A nanobody against a polymerase beta nucleotidyltransferase domain

A phenylalanine sits on a helix in the middle of our site, with leucines a turn away and a short strand nearby. It belongs to a polymerase beta nucleotidyltransferase domain-containing protein from unclassified Deltaproteobacteria. Every structure here is a model, and each effect on binding comes from a computed score rather than an experiment.

The target: MDAMKDRFISPETRRSIADMARKRGLSLVVLFGSVAANAARPDSDIDIAVKFGDGDSGLPRILEVQEEISGLFQGREVDLSVLDRADPLFMKKIAEQCEFLYAEPGEAAAFLLTAFRRYQDHRKYLDMEREFAADYVKRIAS

The starting nanobody: DVQLVESGGGLVQPGGSLRLSCAASESGFSGYRMAWYRQGPGEQRELVAVILRGDQTFYADSVKGRFTISRDNAKNMVYLLMSNLRPEDTAVYYCNRFLWEPWGQGTQVTVSS

Predicted structure:
């Protein structure tokens, strides 16, 4: 029974998140992690990532969002992340198991496309390092 | 150990339509994000379309309005309906879970008069 996610994110909660996003200038609000994957335990934290529409992710704005969104999930810890600061692997982690709770036009598609592109580029880097290490081991073994 | 088999490609004239299919050999479609990608000659693979749980869909700008991703979870199938095809849509098309590896063999779509 996968009702646990539905009980965390009721239609009323979704509306409140959208209202908060508009008020606080967020262009994207993303649920990820175990709740989004429908694998959460009753005591799991709620992983939320946000993006500010004007790119200004200063600490006062982050703190206001943290406080307001925590109030929407009483009894649960909310782990808030800011998408502007996510490295490629963290962005991949978010994108793999995400649900969009709020998105301005085009923002969800842009996020998914960017996550794939950054991961594909990162994969090339990791492959290059693996080949370099293998060549080095062969040289010192001979 | 999920095997994904793409099919439905072929040679088509500009302006034509094709429907690609993706079949999974095991469980994995319910609750997962599925995607179509394509790779043209000498190009990197690019994301074409994504379908999430609850059937939300997202598209690359180059195909928006022309392509439609859909799925049938009871049959473990994902589809890509391609309309108004153009020569630049010529590529090998791949289906996979979004951001997942490994890749299948893909299905070739060639748009040429």
């Amino acid at each position: 029974m996968d009702a646990m996610k539905d009980r965390f994110i009721s239609p009323e909660t979704r509306r409140s998140i959208a209202d908060m996003a508009r008020k606080r200038g967020l262009s994207l609000v993303v649920l990820f992690g175990s709740v989004a994957a429908n694998a959460a335990r009753p005591d799991s934290d709620i992983d939320i990532a946000v993006k500010f529409g004007d790119g200004d992710s200063g600490l006062p704005r982050i703190l206001e969002v943290q406080e307001e969104i925590s109030g929407l999930f009483q009894g649960r810890e909310v782990d808030l992340s800011v998408l502007d600061r996510a490295d490629p692997l963290f962005m991949k982690k978010i994108a793999e198991q995400c649900e969009f709770l709020y998105a301005e036009p085009g923002e969800a598609a842009a996020f998914l496309l960017t996550a794939f592109r950054r991961y594909q580029d990162h994969r090339k880097y990791l492959d290059m390092e693996r080949e370099f290490a293998a060549d080095y081991v062969k040289r010192i073994a001979s | 150990d999920v095997q994904l088999v793409e099919s439905g490609g072929g040679l088509v004239q500009p302006g034509g339509s094709l429907r690609l299919s993706c079949a999974a050999s095991e469980s994995g479609f319910s609750g997962y994000r599925m995607a179509w990608y394509r790779q043209g000659p000498g190009e990197q693979r690019e994301l074409v379309a994504v379908i999430l749980r609850g059937d939300q869909t997202f598209y690359a700008d180059s195909v928006k309005g022309r392509f439609t991703i859909s799925r049938d979870n009871a049959k473990n199938m994902v589809y890509l309906l391609m309309s108004n095809l153009r020569p630049e849509d010529t590529a090998v098309y791949y289906c996979n879970r979004f951001l997942w590896e490994p890749w299948g063999q893909g299905t070739q779509v060639t748009v040429s008069s």

Numbering runs sequentially along each chain, not by an antibody scheme. Our phenylalanine is target F116, and the binder initially meets it with framework residues Y37 and L47 and with L99 of CDR3. Swaps always refer to the binder, and each variant is compared with the best design so far, the incumbent.

1. V50Y/R53H/F98D is inferior by the score. In the starting binder, V50 of CDR2 and F98 of CDR3 both rest on target L112, while R53 hydrogen-bonds to the backbone of target A36. The variant has no reliable pose, so we cannot read its contacts. Added bulk and a negative charge may both suit that greasy patch poorly.

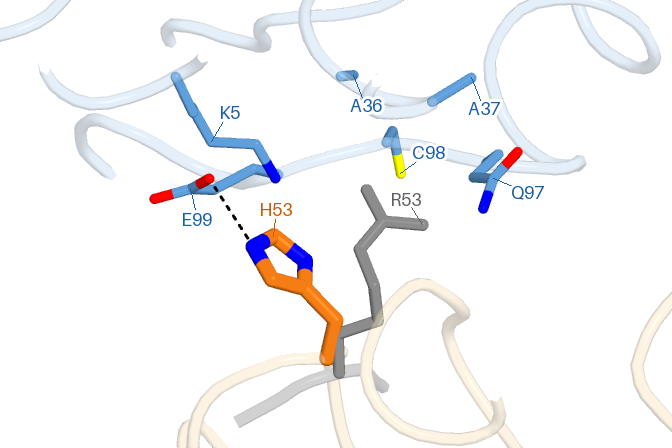
R53H near target A36, Q97 and C98, with the old side chain gray, the new one orange and target residues blue. The close-ups each come from a single predicted structure, whose polar contacts are dashed; only those that persist from model to model count as bonds in the text.

2. R33K/V50R is predicted to be damaging. Binder R33, in CDR1, donates hydrogen bonds to the backbone of target A95, E96 and C98. Lysine keeps the charge but offers fewer donors, and arginine at 50 would bring a charge to target L112. Either could matter, but the model settles on no clear arrangement.

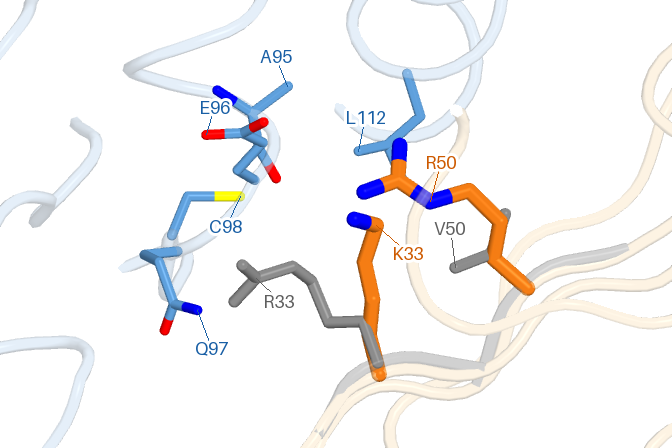
R33K/V50R, laid onto the earlier design's pose, beside target A95, E96, C98 and L112.

3. With L52F/F58V, the design is inferior by the score. Both CDR2 residues originally touch target F100, and binder F58 also covers target A108, A109 and L112. Valine is probably too short to span that surface, though the placement is uncertain and the larger residue at 52 may share the blame.

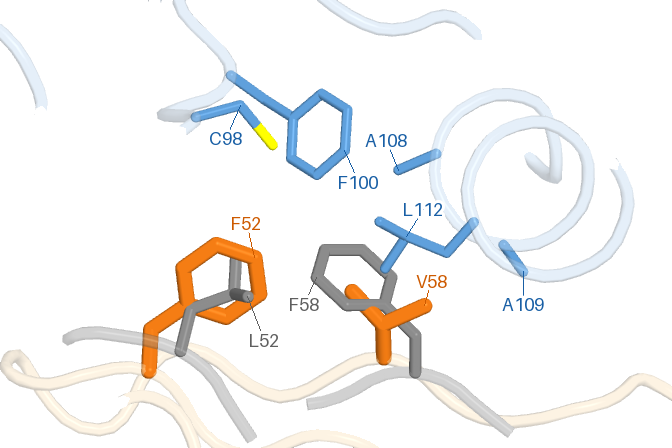
F58V and L52F with target F100, A108, A109 and L112.

4. The prediction for V50W/L99Y is a damaging one. Binder V50 lies against target L112, and binder L99 against target K92, A95, E96 and F116. Two aliphatic side chains become larger rings, so crowding is plausible, but there is no dependable model to show it.

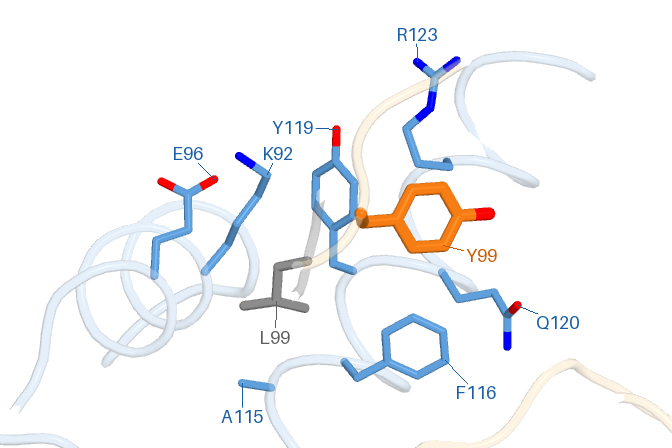
L99Y among target K92, E96, F116 and Y119.

5. Y32V/F98R also comes out inferior by the score. Binder Y32, in CDR1, has no stable contact to lose, whereas binder F98 covers target A95 and L112. The variant cannot be placed with confidence. I suspect the charge on a nonpolar surface, although Y32 might help shape its loop.

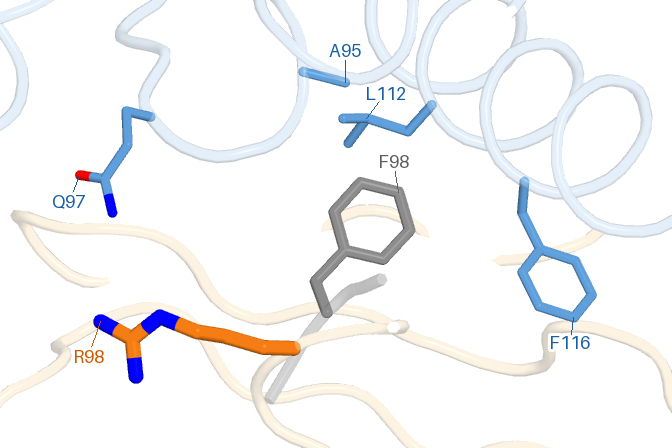
F98R, laid onto the earlier design's pose, near target A95, L112 and F116.

6. Y32R/F58L is predicted to be damaging. Leucine keeps binder position 58 hydrophobic but gives up the flat ring that lies across target F100 and the neighboring helix. Greasiness alone may not be enough, though with no trustworthy pose and a new charge at 32, that remains an inference.

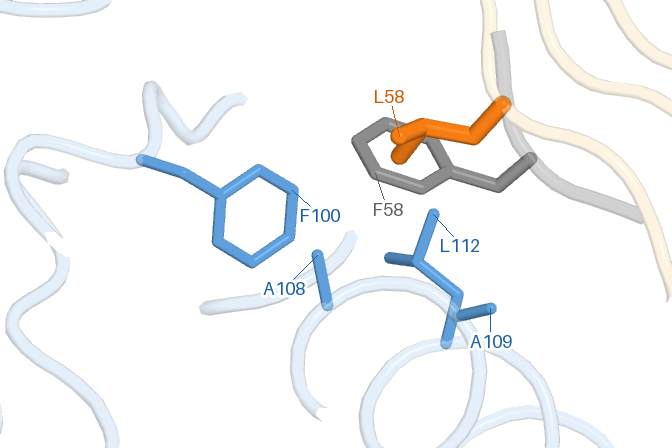
F58L facing target F100, A108, A109 and L112.

7. L52N/R53T is superior by the score and becomes the incumbent. These CDR2 swaps give up the contact with target F100 and the hydrogen bond to target A36, and neither new residue finds a steady partner. Elsewhere, binder Y32 reaches target Q97, binder R33 reaches target L112 and binder F98 reaches target F116, while R33 and binder L47 shed some contacts. Perhaps smaller polar side chains let the loops settle, but the local contacts do not explain the gain.

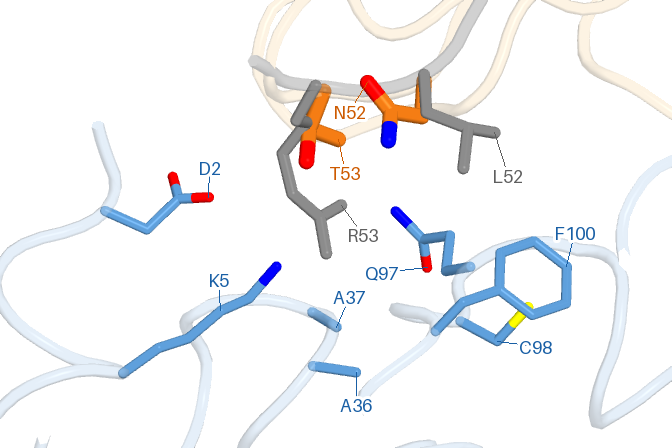
R53T and L52N near target K5, A36, C98 and F100.

8. Against this new incumbent, F58G/L99V is predicted to be damaging. Glycine removes the whole ring from the patch around target F100, and valine shortens the side chain that meets target K92, E96 and F116. No convincing pose emerges, and lost hydrophobic contact is a likely cause.

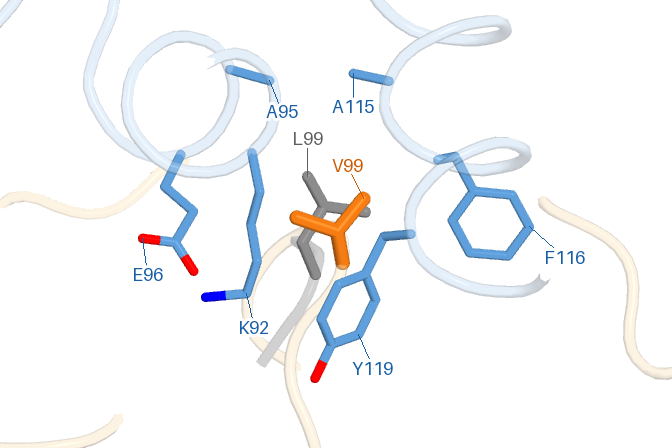
L99V beside target K92, E96 and F116.

9. G31I/F58A proves inferior by the score. Binder G31, in CDR1, hydrogen-bonds through its backbone to target Q97, and a branched residue could restrict that backbone. Alanine at 58 leaves only a methyl group for target F100, A108, A109 and L112. The binder's position is unresolved, so we cannot separate these effects.

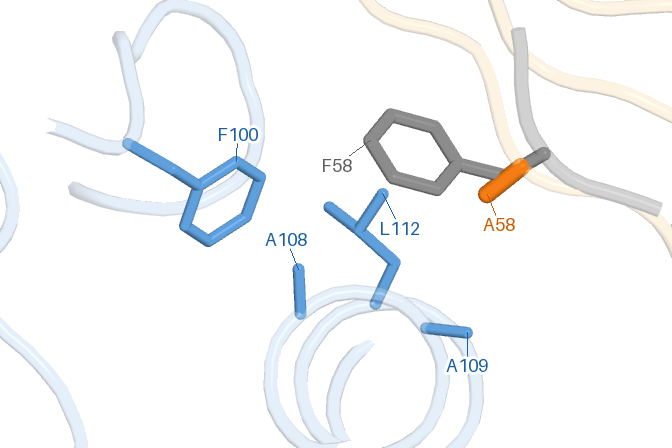
F58A with target F100, A108, A109 and L112.

10. Y32D/F98Y/L99I is predicted to be severely damaging. In the incumbent, binder Y32 touches target Q97, and binder F98 and L99 share target F116. The CDR3 swaps look conservative, yet one adds a hydroxyl among nonpolar groups and the other moves a branch toward the backbone. Without a credible pose, the new charge at 32 is equally suspect.

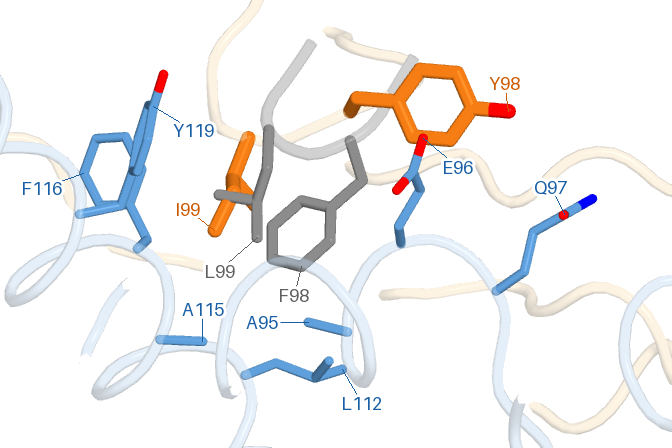
L99I and F98Y near target A95, L112, F116 and Y119.

11. F98V/L99D is far inferior by the score, and its docking is uncertain. Valine would cover less of target A95, L112 and F116 than the ring does, while aspartate would hold a charge near target E96 and F116. Together they probably strip CDR3 of much of its hydrophobic contact.

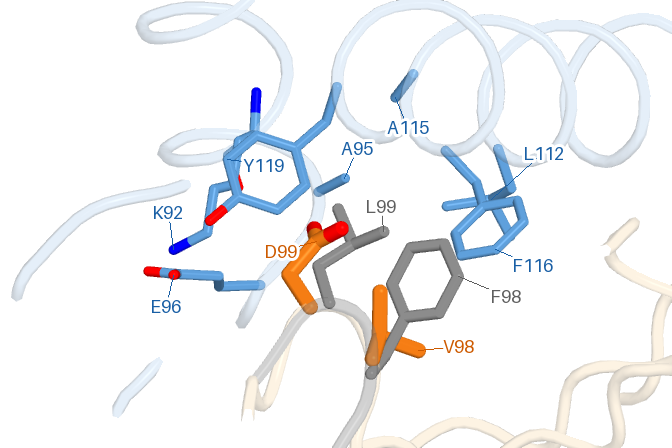
L99D and F98V among target E96, L112 and F116.

12. T53I/L99E is predicted to be advantageous, and we carry both swaps forward. Binder position 53 has no steady contact before or after. Position 99 trades its packing for a backbone hydrogen bond with target K92, so a charge there is not ruled out. In the framework, binder Q44 bonds to target D121, R45 meets target F116 and L47 regains target L113. Binder F98 loses target F116, and binder E101 loses a bond to target Y119. Neither swap can claim the gain alone.

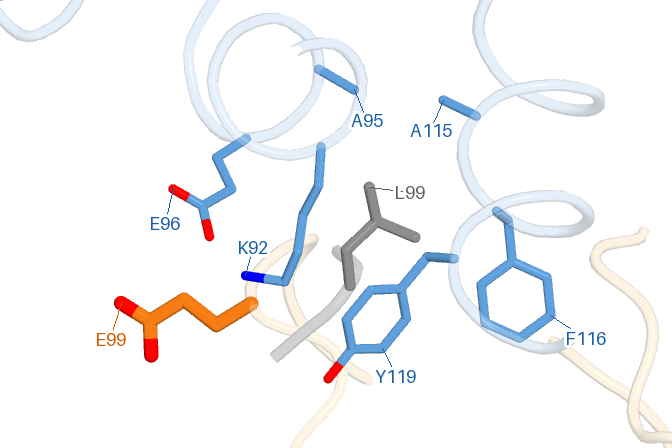
L99E beside target K92, E96, F116 and Y119.

13. G31R/Y59L is inferior by the score. Binder G31 now only grazes target Q97, and binder Y59, in CDR2, only grazes target A109. Neither replacement makes a lasting contact. So little changes at the interface that the contacts leave this result unexplained.

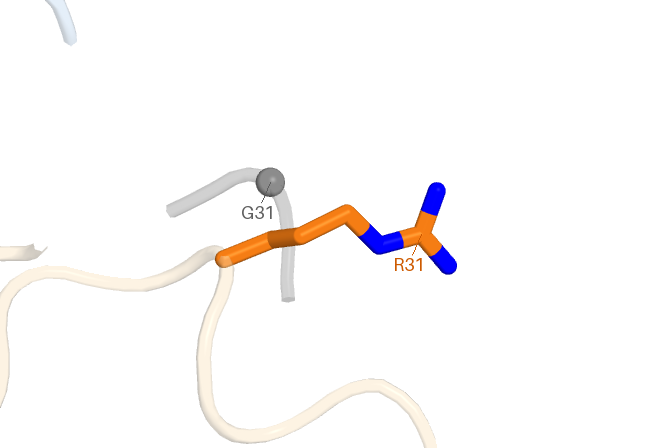
G31R, with no target residue close enough to be drawn.

14. For Y32N/F58W/E99W, the predicted effect is heavily damaging. Binder Y32 again has no steady partner, F58 still covers the patch around target F100, and binder E99 bonds to target K92. Two tryptophans may be more than these spaces can hold, although no reliable structure confirms it.

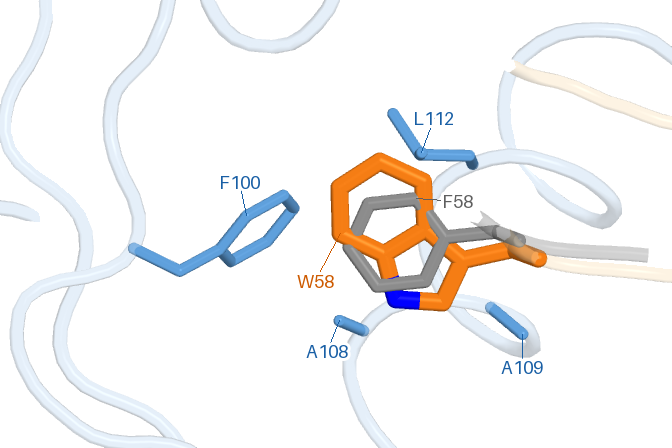
F58W against target F100, A108, A109 and L112.

15. R33G/E99L/E101D is far superior by the score and takes over as incumbent. The pose shifts. Where binder R33 reached the backbone of target A95 and C98 with its side chain, G33 pairs backbone to backbone with target E96. The restored binder L99 nestles against target K92, A115, F116 and Y119. Binder D101, in CDR3, keeps the salt bridge to target R123 and adds a hydrogen bond to target Y119. Binder G31 now bonds to target Q97, and binder N52 to the backbone of target C98, while binder Q44 and W100 lose contacts. Removing the arginine may let the loops approach the strand more closely, but all three swaps arrive together.

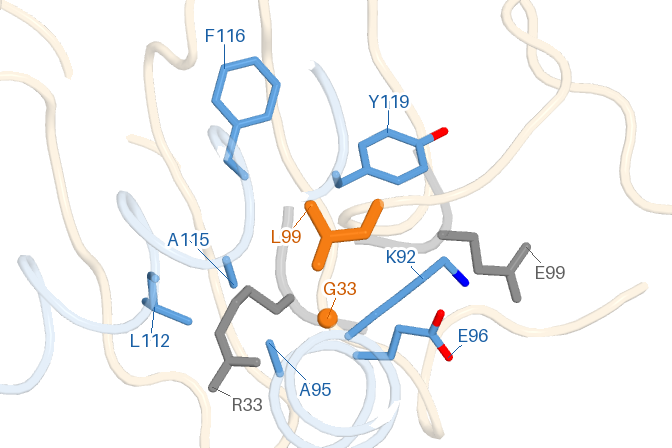
E99L and R33G near target K92, E96, F116 and Y119.

16. G33R/I53M is predicted to be strongly damaging. Binder R33 recovers its bonds to the backbone of target A95 and C98, in place of the glycine's pairing with target E96. In the incumbent, binder I53 bonds through its backbone to target K5 and C98 and packs against target A36, Q97 and C98. Methionine retains only Q97. Binder N52 also loses target C98, and binder Q56 its bond to target F100. The arginine may hold CDR2 away from the strand, or methionine may simply fit less well.

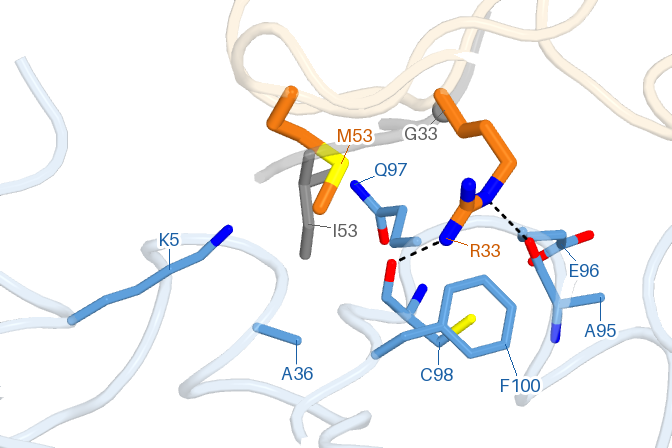
I53M and G33R with target K5, A36, E96, Q97 and C98.

The best design is variant 15, which carries R33G/L52N/R53I/E101D relative to the start. It is far superior by the score, and its interface is modelled with confidence.

Its sequence: DVQLVESGGGLVQPGGSLRLSCAASESGFSGYGMAWYRQGPGEQRELVAVINIGDQTFYADSVKGRFTISRDNAKNMVYLLMSNLRPEDTAVYYCNRFLWDPWGQGTQVTVSS

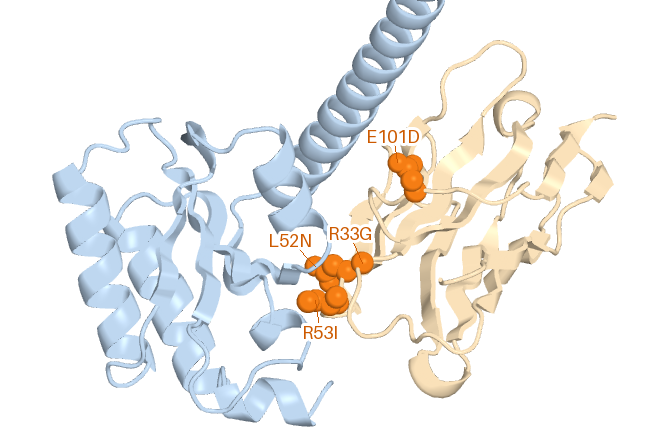
The final complex, with the target pale blue, the binder pale orange and side chains that differ from the start as orange spheres.

What does this target want? The predictions favor hydrophobic cover for the helix bearing target L112 and F116, supplied by binder Y37, L47, V50, F98 and L99, with binder F58 bridging to target F100. Along target residues 96 to 100, they favor hydrogen bonds involving the backbone, made by glycines at binder positions 31 and 33, asparagine at 52, isoleucine at 53 and glutamine at 56. At the far edge, they favor an acid at binder position 101 facing target R123.

The things to avoid are replacing either binder phenylalanine, at 58 or 98, putting bulk at 50 or large rings at 99, and returning arginine to 33 in the final pose. Every variant that does so fares worse in the predictions, though always with another swap alongside, so the case against any single change remains an inference.